Interviewer: The target is a bacterial DUF4154 domain-containing protein.

Target sequence: MKHGLMSRILWLCGFLASVQAQGSHAPVQVPDEYKVKAVFLFHFAQFVEWPGESFTRPDEPMVIGVLGADPFGQYLDDVVSGESIKGHPLQVKRFGRLEEIDKCHILFVSTEGLGQLRTVLRELEPRATLTVGDNPAFIRAGGMIRFFSEDSKIRLQINPEAARSSGLMISSKLLRLADISIPKS

Starting binder: MSDKDKLFKEFIKLFKEVRKLYIKNNGKPSEEFKKIFKKQKEVSKGNDYLKKFIDFVEEIFKD

Co-folded model of the target and the binder:
Amino acid sequence: MKHGLMSRILWLCGFLASVQAQGSHAPVQVPDEYKVKAVFLFHFAQFVEWPGESFTRPDEPMVIGVLGADPFGQYLDDVVSGESIKGHPLQVKRFGRLEEIDKCHILFVSTEGLGQLRTVLRELEPRATLTVGDNPAFIRAGGMIRFFSEDSKIRLQINPEAARSSGLMISSKLLRLADISIPKS
Amino acid sequence: MSDKDKLFKEFIKLFKEVRKLYIKNNGKPSEEFKKIFKKQKEVSKGNDYLKKFIDFVEEIFKD
């Protein structure tokens, strides 16, 4: 009797857990746009120079982070898996809050509100962290690289002065292919 | 694994090969680079975002 009852209870609990997990964790398909943006994040690691103090060991990981909601899913991990830049293995980290970030070399900022975006970007300015986002106000808020999409083409808007202010140098090879933010004279 | 996932995995594999060849040849396209890059362009034809990304990468190599 006890074995039969516990077996039925475990069966029902397993069924309920499966239904609840599927209902609350239904897979969200990652749009092709964000699969390609993940490749761009890896690509930026090749074409940006960090100051020497950004790495304290020769084999210290280069960290590609996502702050906030993760639009990339496993595709960002797949892109960087097994890869290194200048001897630094690539590592993906996901942060819920700015305070969780101890060190990050490339950060995709998934912040929705303009006020919160400005605050995050101001806090990141003294860090040698390449800031990337797709908010239309990203560059105006102090960000370095903004993605935007036109007819299935990922375009880049870049503020190289913001990058330099944080100690980063963006290669001219990348800058030539971007919309440079030009102040009105 | 879906057909879209297989396409993306093959694209990433080729992208990593192309990057390694580019670095190996001091940032200049070798003949092997050109061969693998041509294969990557064929793989990308099934996806407009991938195709347009390859156009971007090709512009980098024109230097």

Designer: All structures and binding outcomes here are predictions from a modeled interface, not measurements.

Interviewer: What does R19A do to the starting binder?

Designer: It is predicted to bind much worse. On the binder's first helix, R19 rests against target F42, forms a salt bridge with E83, and hydrogen-bonds to Q46 and the S84 backbone. Alanine is too short to do more than graze F42 and Q46, and cannot make those polar links.

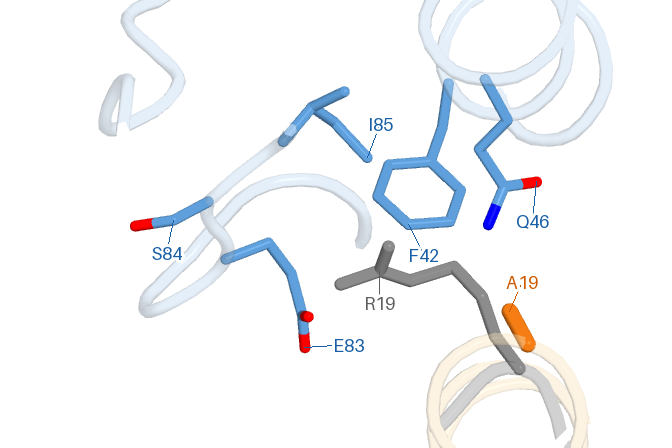
R19A near target F42, Q46 and E83, with the old side chain gray, the new one orange and target residues blue. These views use one predicted model apiece and draw its polar contacts as dashes; the discussion ignores those that don't recur across predictions.

Interviewer: And R19F?

Designer: That is predicted to be damaging too, though less so. The ring lies against target F42, Q46 and I85, which suggests that bulk recovers part of arginine's contribution, while charge and hydrogen bonding supply the rest.

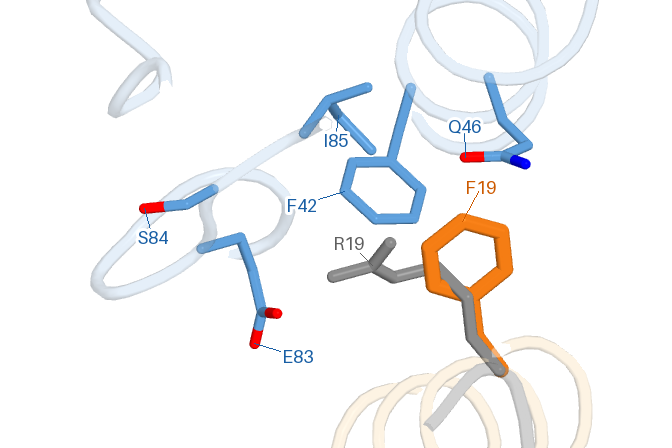
R19F beside target F42, Q46, E83 and I85.

Interviewer: How does Y49D fare?

Designer: Predicted binding is far worse. Y49, on the binder's third helix, nestles among target D32, E33, V36, S152 and I154 and hydrogen-bonds to S149. With aspartate there is no reliable modeled pose, though losing the ring and placing a negative charge near two acids are plausible causes.

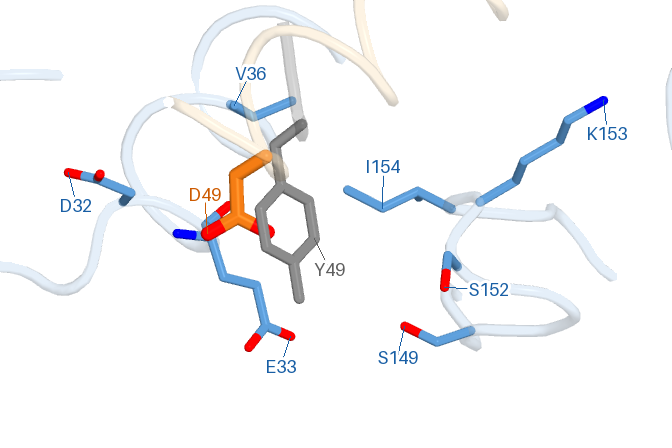
Y49D with target D32, E33, V36 and I154.

Interviewer: What about Y49Q?

Designer: It is also predicted to bind much worse. Glutamine keeps only the contact with target I154. Since it is neutral, charge repulsion cannot be the whole story here; tyrosine's broad surface probably matters.

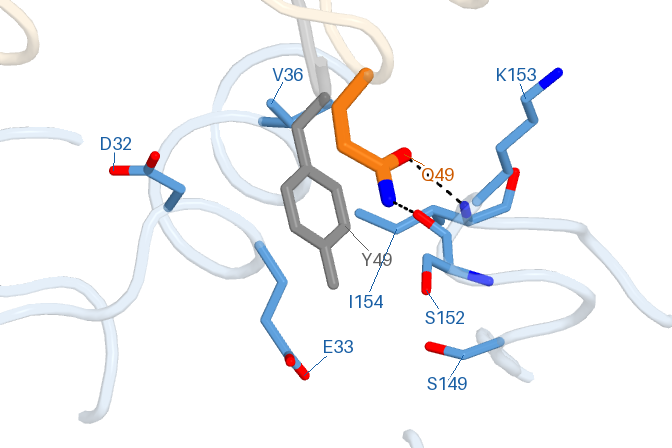
Y49Q with target D32, E33, S149 and I154.

Interviewer: What happens with Y22W?

Designer: The swap is predicted to be tolerated, with no real gain, so the starting binder remains the current lead. Tyrosine's hydrogen bond to target K173 disappears, and tryptophan finds no stable contact. That bond seems dispensable.

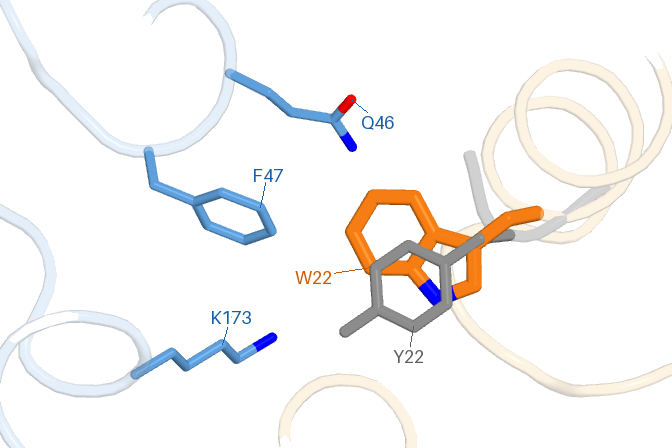
Y22W near target Q46, F47 and K173.

Interviewer: And F15Y?

Designer: This design is predicted to bind better and becomes the current lead. F15, on the first helix, touches target V39, F42 and H43. Tyrosine keeps the first two contacts and hydrogen-bonds to H43, so its hydroxyl appears to satisfy a polar group beside a greasy patch. Binder I12 also reaches target V39, and binder I23 reaches Q46.

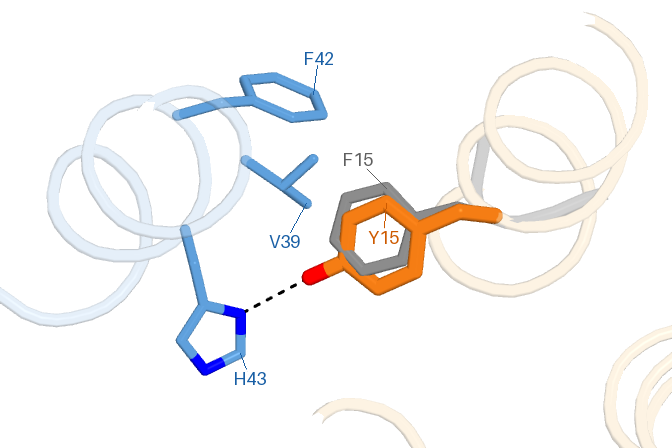
F15Y against target V39, F42 and H43.

Interviewer: With Y15 in place, what does E59W do?

Designer: It is predicted to be severely damaging. E59, on the third helix, touches target L177 and has a backbone hydrogen bond with R176. Tryptophan keeps only the L177 contact, while binder F56 leaves target L156 and meets H43. The large ring may disturb how this helix sits.

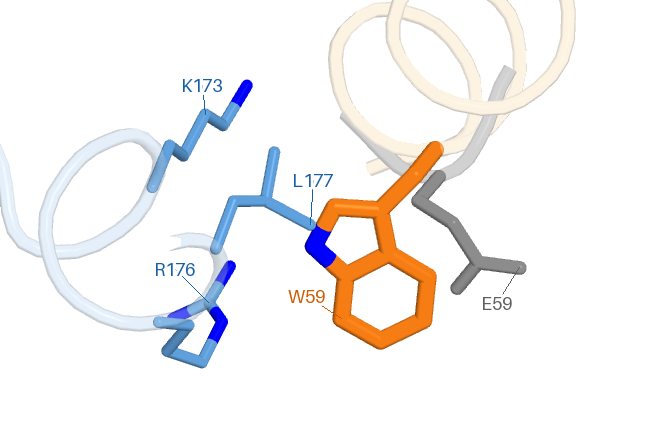
E59W beside target K173, R176 and L177.

Interviewer: How about K52N+F56W?

Designer: Predicted binding is about the same, and the pair is not kept. Both sit on the third helix. W56 retains phenylalanine's contacts with target F40, L156, L174 and L177 and adds a hydrogen bond to the I154 backbone. N52 trades a hydrogen bond to the target's D151 backbone for one to that of I154. Binder Y49 loses its bond to target S149, so gains and losses may cancel.

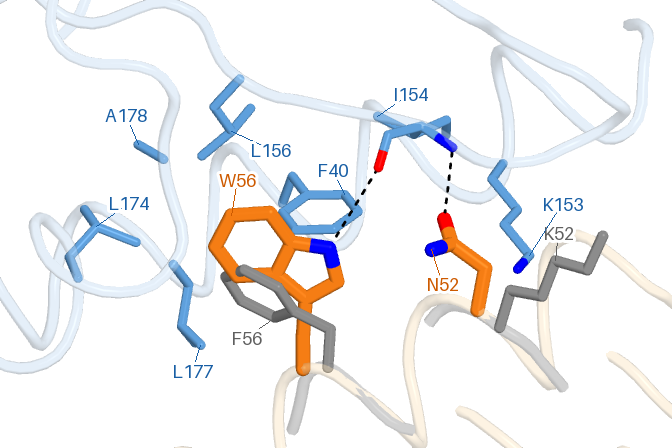
K52N+F56W with target F40, K153, I154, L156 and L177.

Interviewer: And F56Y by itself?

Designer: That is predicted to be advantageous, giving a new current lead. Tyrosine gives up target L156 and L174 but keeps F40 and L177, and both touches and hydrogen-bonds to H43. Binder K4 also regains a salt bridge with target D32. As at position 15, a ring with a hydroxyl seems to suit the surroundings of H43.

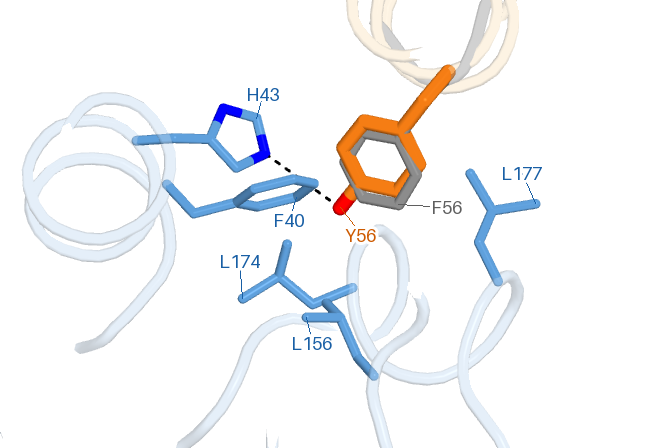
F56Y among target F40, H43, L156, L174 and L177.

Interviewer: What comes of Y15W+R19H?

Designer: The pair is predicted to bind far worse. W15 covers target V39, F42 and H43, but both tyrosine hydrogen bonds to H43 vanish. H19 makes its own bond to H43, yet loses arginine's links to target Q46, E83 and S84. Either swap could be responsible.

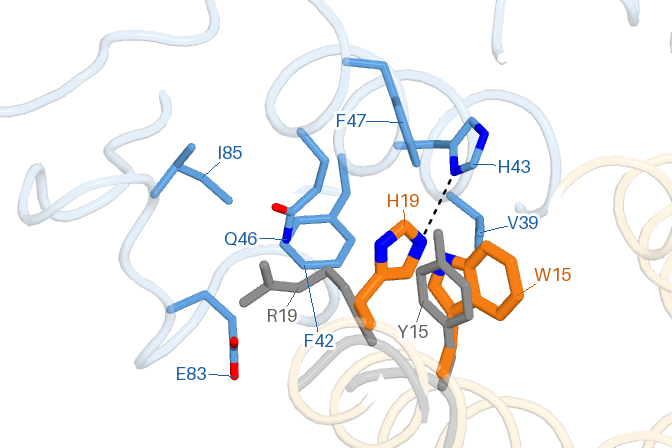
Y15W+R19H with target V39, F42, H43, Q46 and E83.

Interviewer: And K16R+N47R?

Designer: Predicted binding is worse. On the first helix, R16 keeps lysine's hydrogen bonds to the target backbone at D78, V79 and S81 and gains a salt bridge with E83. In a binder loop, R47 replaces a hydrogen bond to target D32 with a salt bridge, but comes close to positively charged K35. Binder K4 loses its own bridge to D32. Repulsion and competition may outweigh the new pairings, though the swaps cannot be judged separately.

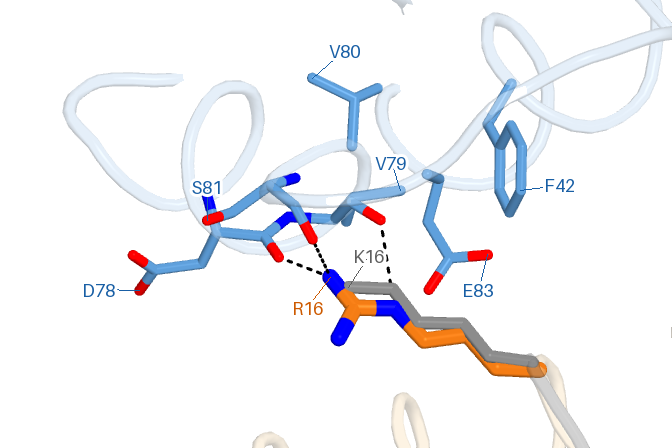
K16R near target D78, V79, S81 and E83.

Interviewer: What does Y49L do?

Designer: It is predicted to be damaging. Leucine still touches target D32, E33 and I154 but loses S152 and the hydrogen bond to S149. Hydrophobic bulk appears to be only a partial substitute for tyrosine.

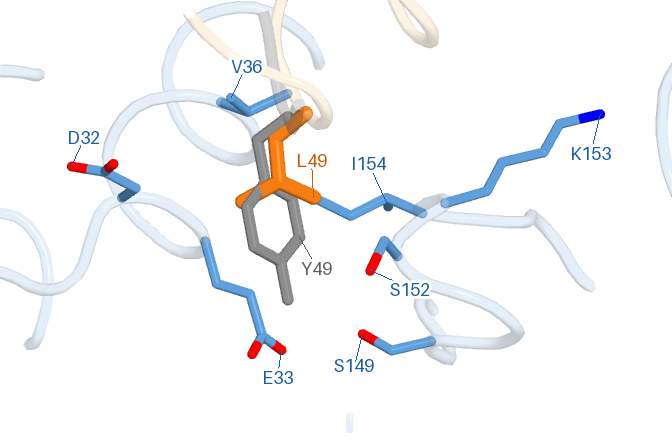
Y49L with target D32, E33, S149, S152 and I154.

Interviewer: How does F8M+E59V turn out?

Designer: It is predicted to bind worse. F8, early in the first helix, spans target K35, V39, Y75 and V79, whereas methionine reaches only K35 and Y75. V59 keeps target L177 but loses the backbone bond to R176. Either loss could account for the drop.

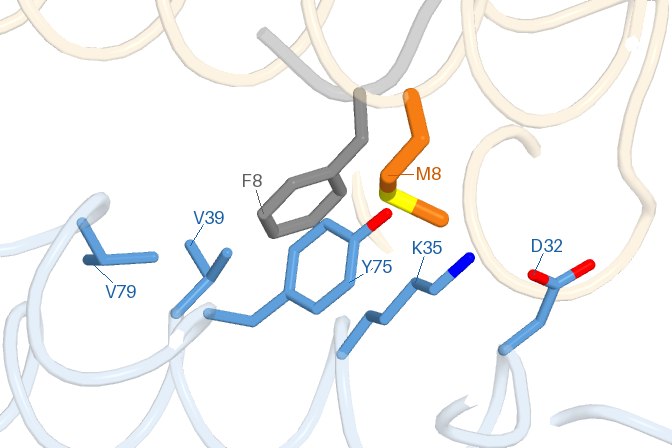
F8M near target K35, V39, Y75 and V79.

Interviewer: And I12T+I60F?

Designer: This pair is predicted to bind better and becomes the current lead. T12, on the first helix, retains the contacts with target V39 and V79. F60, on the third, keeps target H43, F47, K173 and L177, adding L174 and a backbone hydrogen bond with K173. Binder F8 also shifts from target V39 and V79 toward D32. Fuller packing by F60 is a plausible explanation, but neither swap appears alone.

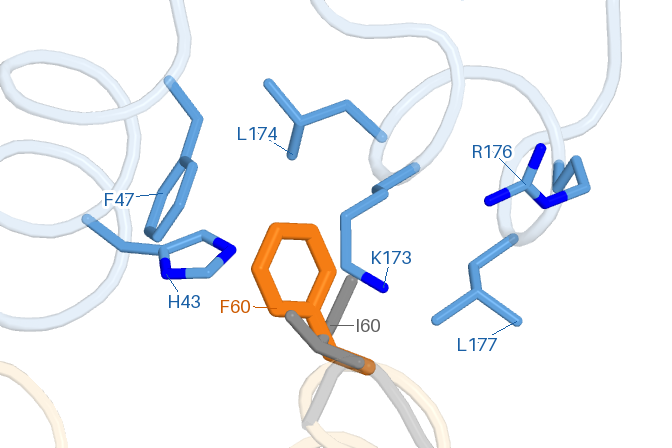
I60F among target H43, F47, K173, L174 and L177.

Interviewer: From there, what about N47D+Y56W?

Designer: The combination is predicted to be damaging. D47 replaces a hydrogen bond to target D32 with two negative charges side by side. W56 gains contact with target L174 but lacks tyrosine's bond to H43. Both could contribute.

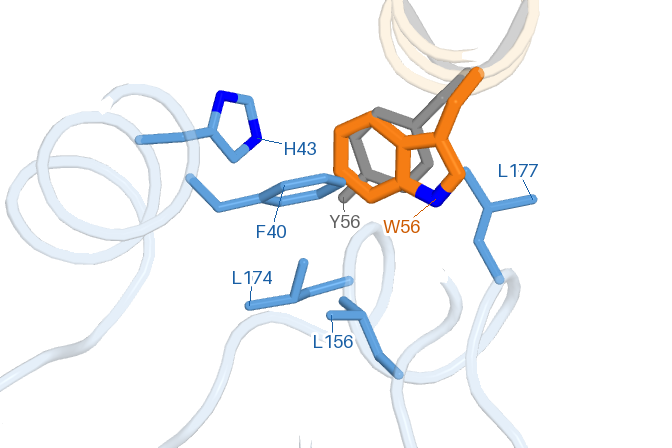
Y56W among target F40, H43, L174 and L177.

Interviewer: And K52N alone?

Designer: It is predicted to bind worse. Lysine lies along target S152 and K153. Asparagine keeps K153 and hydrogen-bonds to the I154 backbone, but loses S152. Lysine's length may matter more than that bond, though the contacts do not clearly explain the drop.

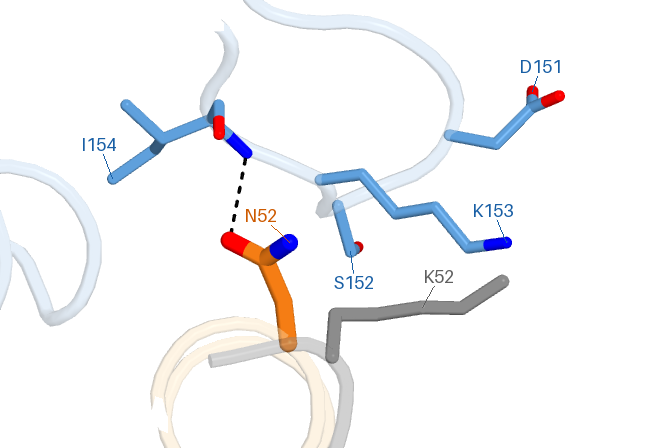
K52N beside target S152, K153 and I154.

Interviewer: What about F8Y+K52N?

Designer: Predicted binding is much worse. Y8 leaves target D32, touches V39 and hydrogen-bonds to the K35 backbone, while N52 touches only K153. Binder Y15, K16 and R19 lose packing against target H43, F42 and Q46, respectively. The drop exceeds that of K52N alone, suggesting that this hydroxyl unsettles the first helix.

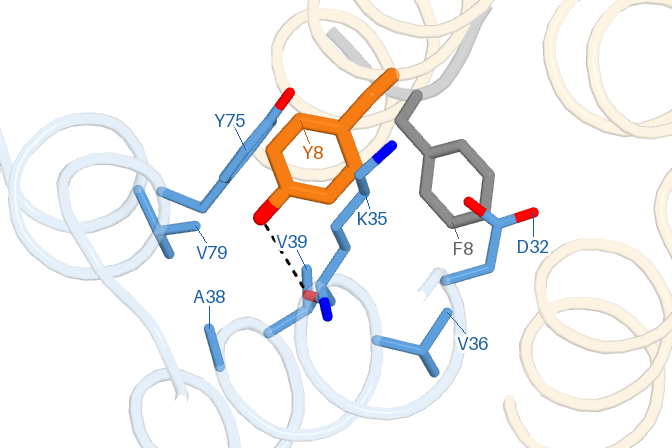
F8Y near target D32, K35, V39 and Y75.

Interviewer: Which design is best overall?

Designer: The one carrying I12T+F15Y+F56Y+I60F. It has a confidently modeled interface and is predicted to bind far better than the start.

Final binder: MSDKDKLFKEFTKLYKEVRKLYIKNNGKPSEEFKKIFKKQKEVSKGNDYLKKFIDYVEEFFKD

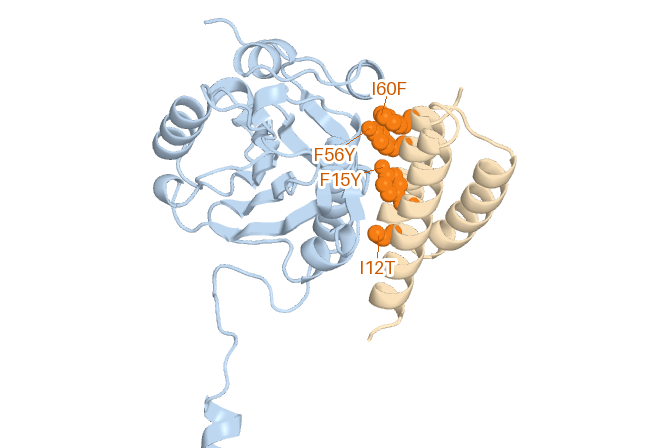
The final complex, with the target pale blue, the binder pale orange and side chains that differ from the start as orange spheres.

Interviewer: So what does this target want from a binder?

Designer: The predictions favor aromatic rings over its hydrophobic surface, with well-placed polar groups. Tyrosines at binder positions 15 and 56 pack near target F42 and F40 and hydrogen-bond to H43. Binder R19 supplies reach and charge toward target Q46 and E83, while binder Y49 covers the patch between target D32 and I154. Phenylalanine at 60, together with threonine at 12, is also favored.

They also favor keeping binder F8 and K52 and, less certainly, N47, where both charged replacements approach a like charge. They disfavor replacing R19 or Y49 with any of the residues tried, or putting tryptophan at 59. An extra hydrogen bond or salt bridge does not guarantee better predicted binding, especially when existing contacts are lost.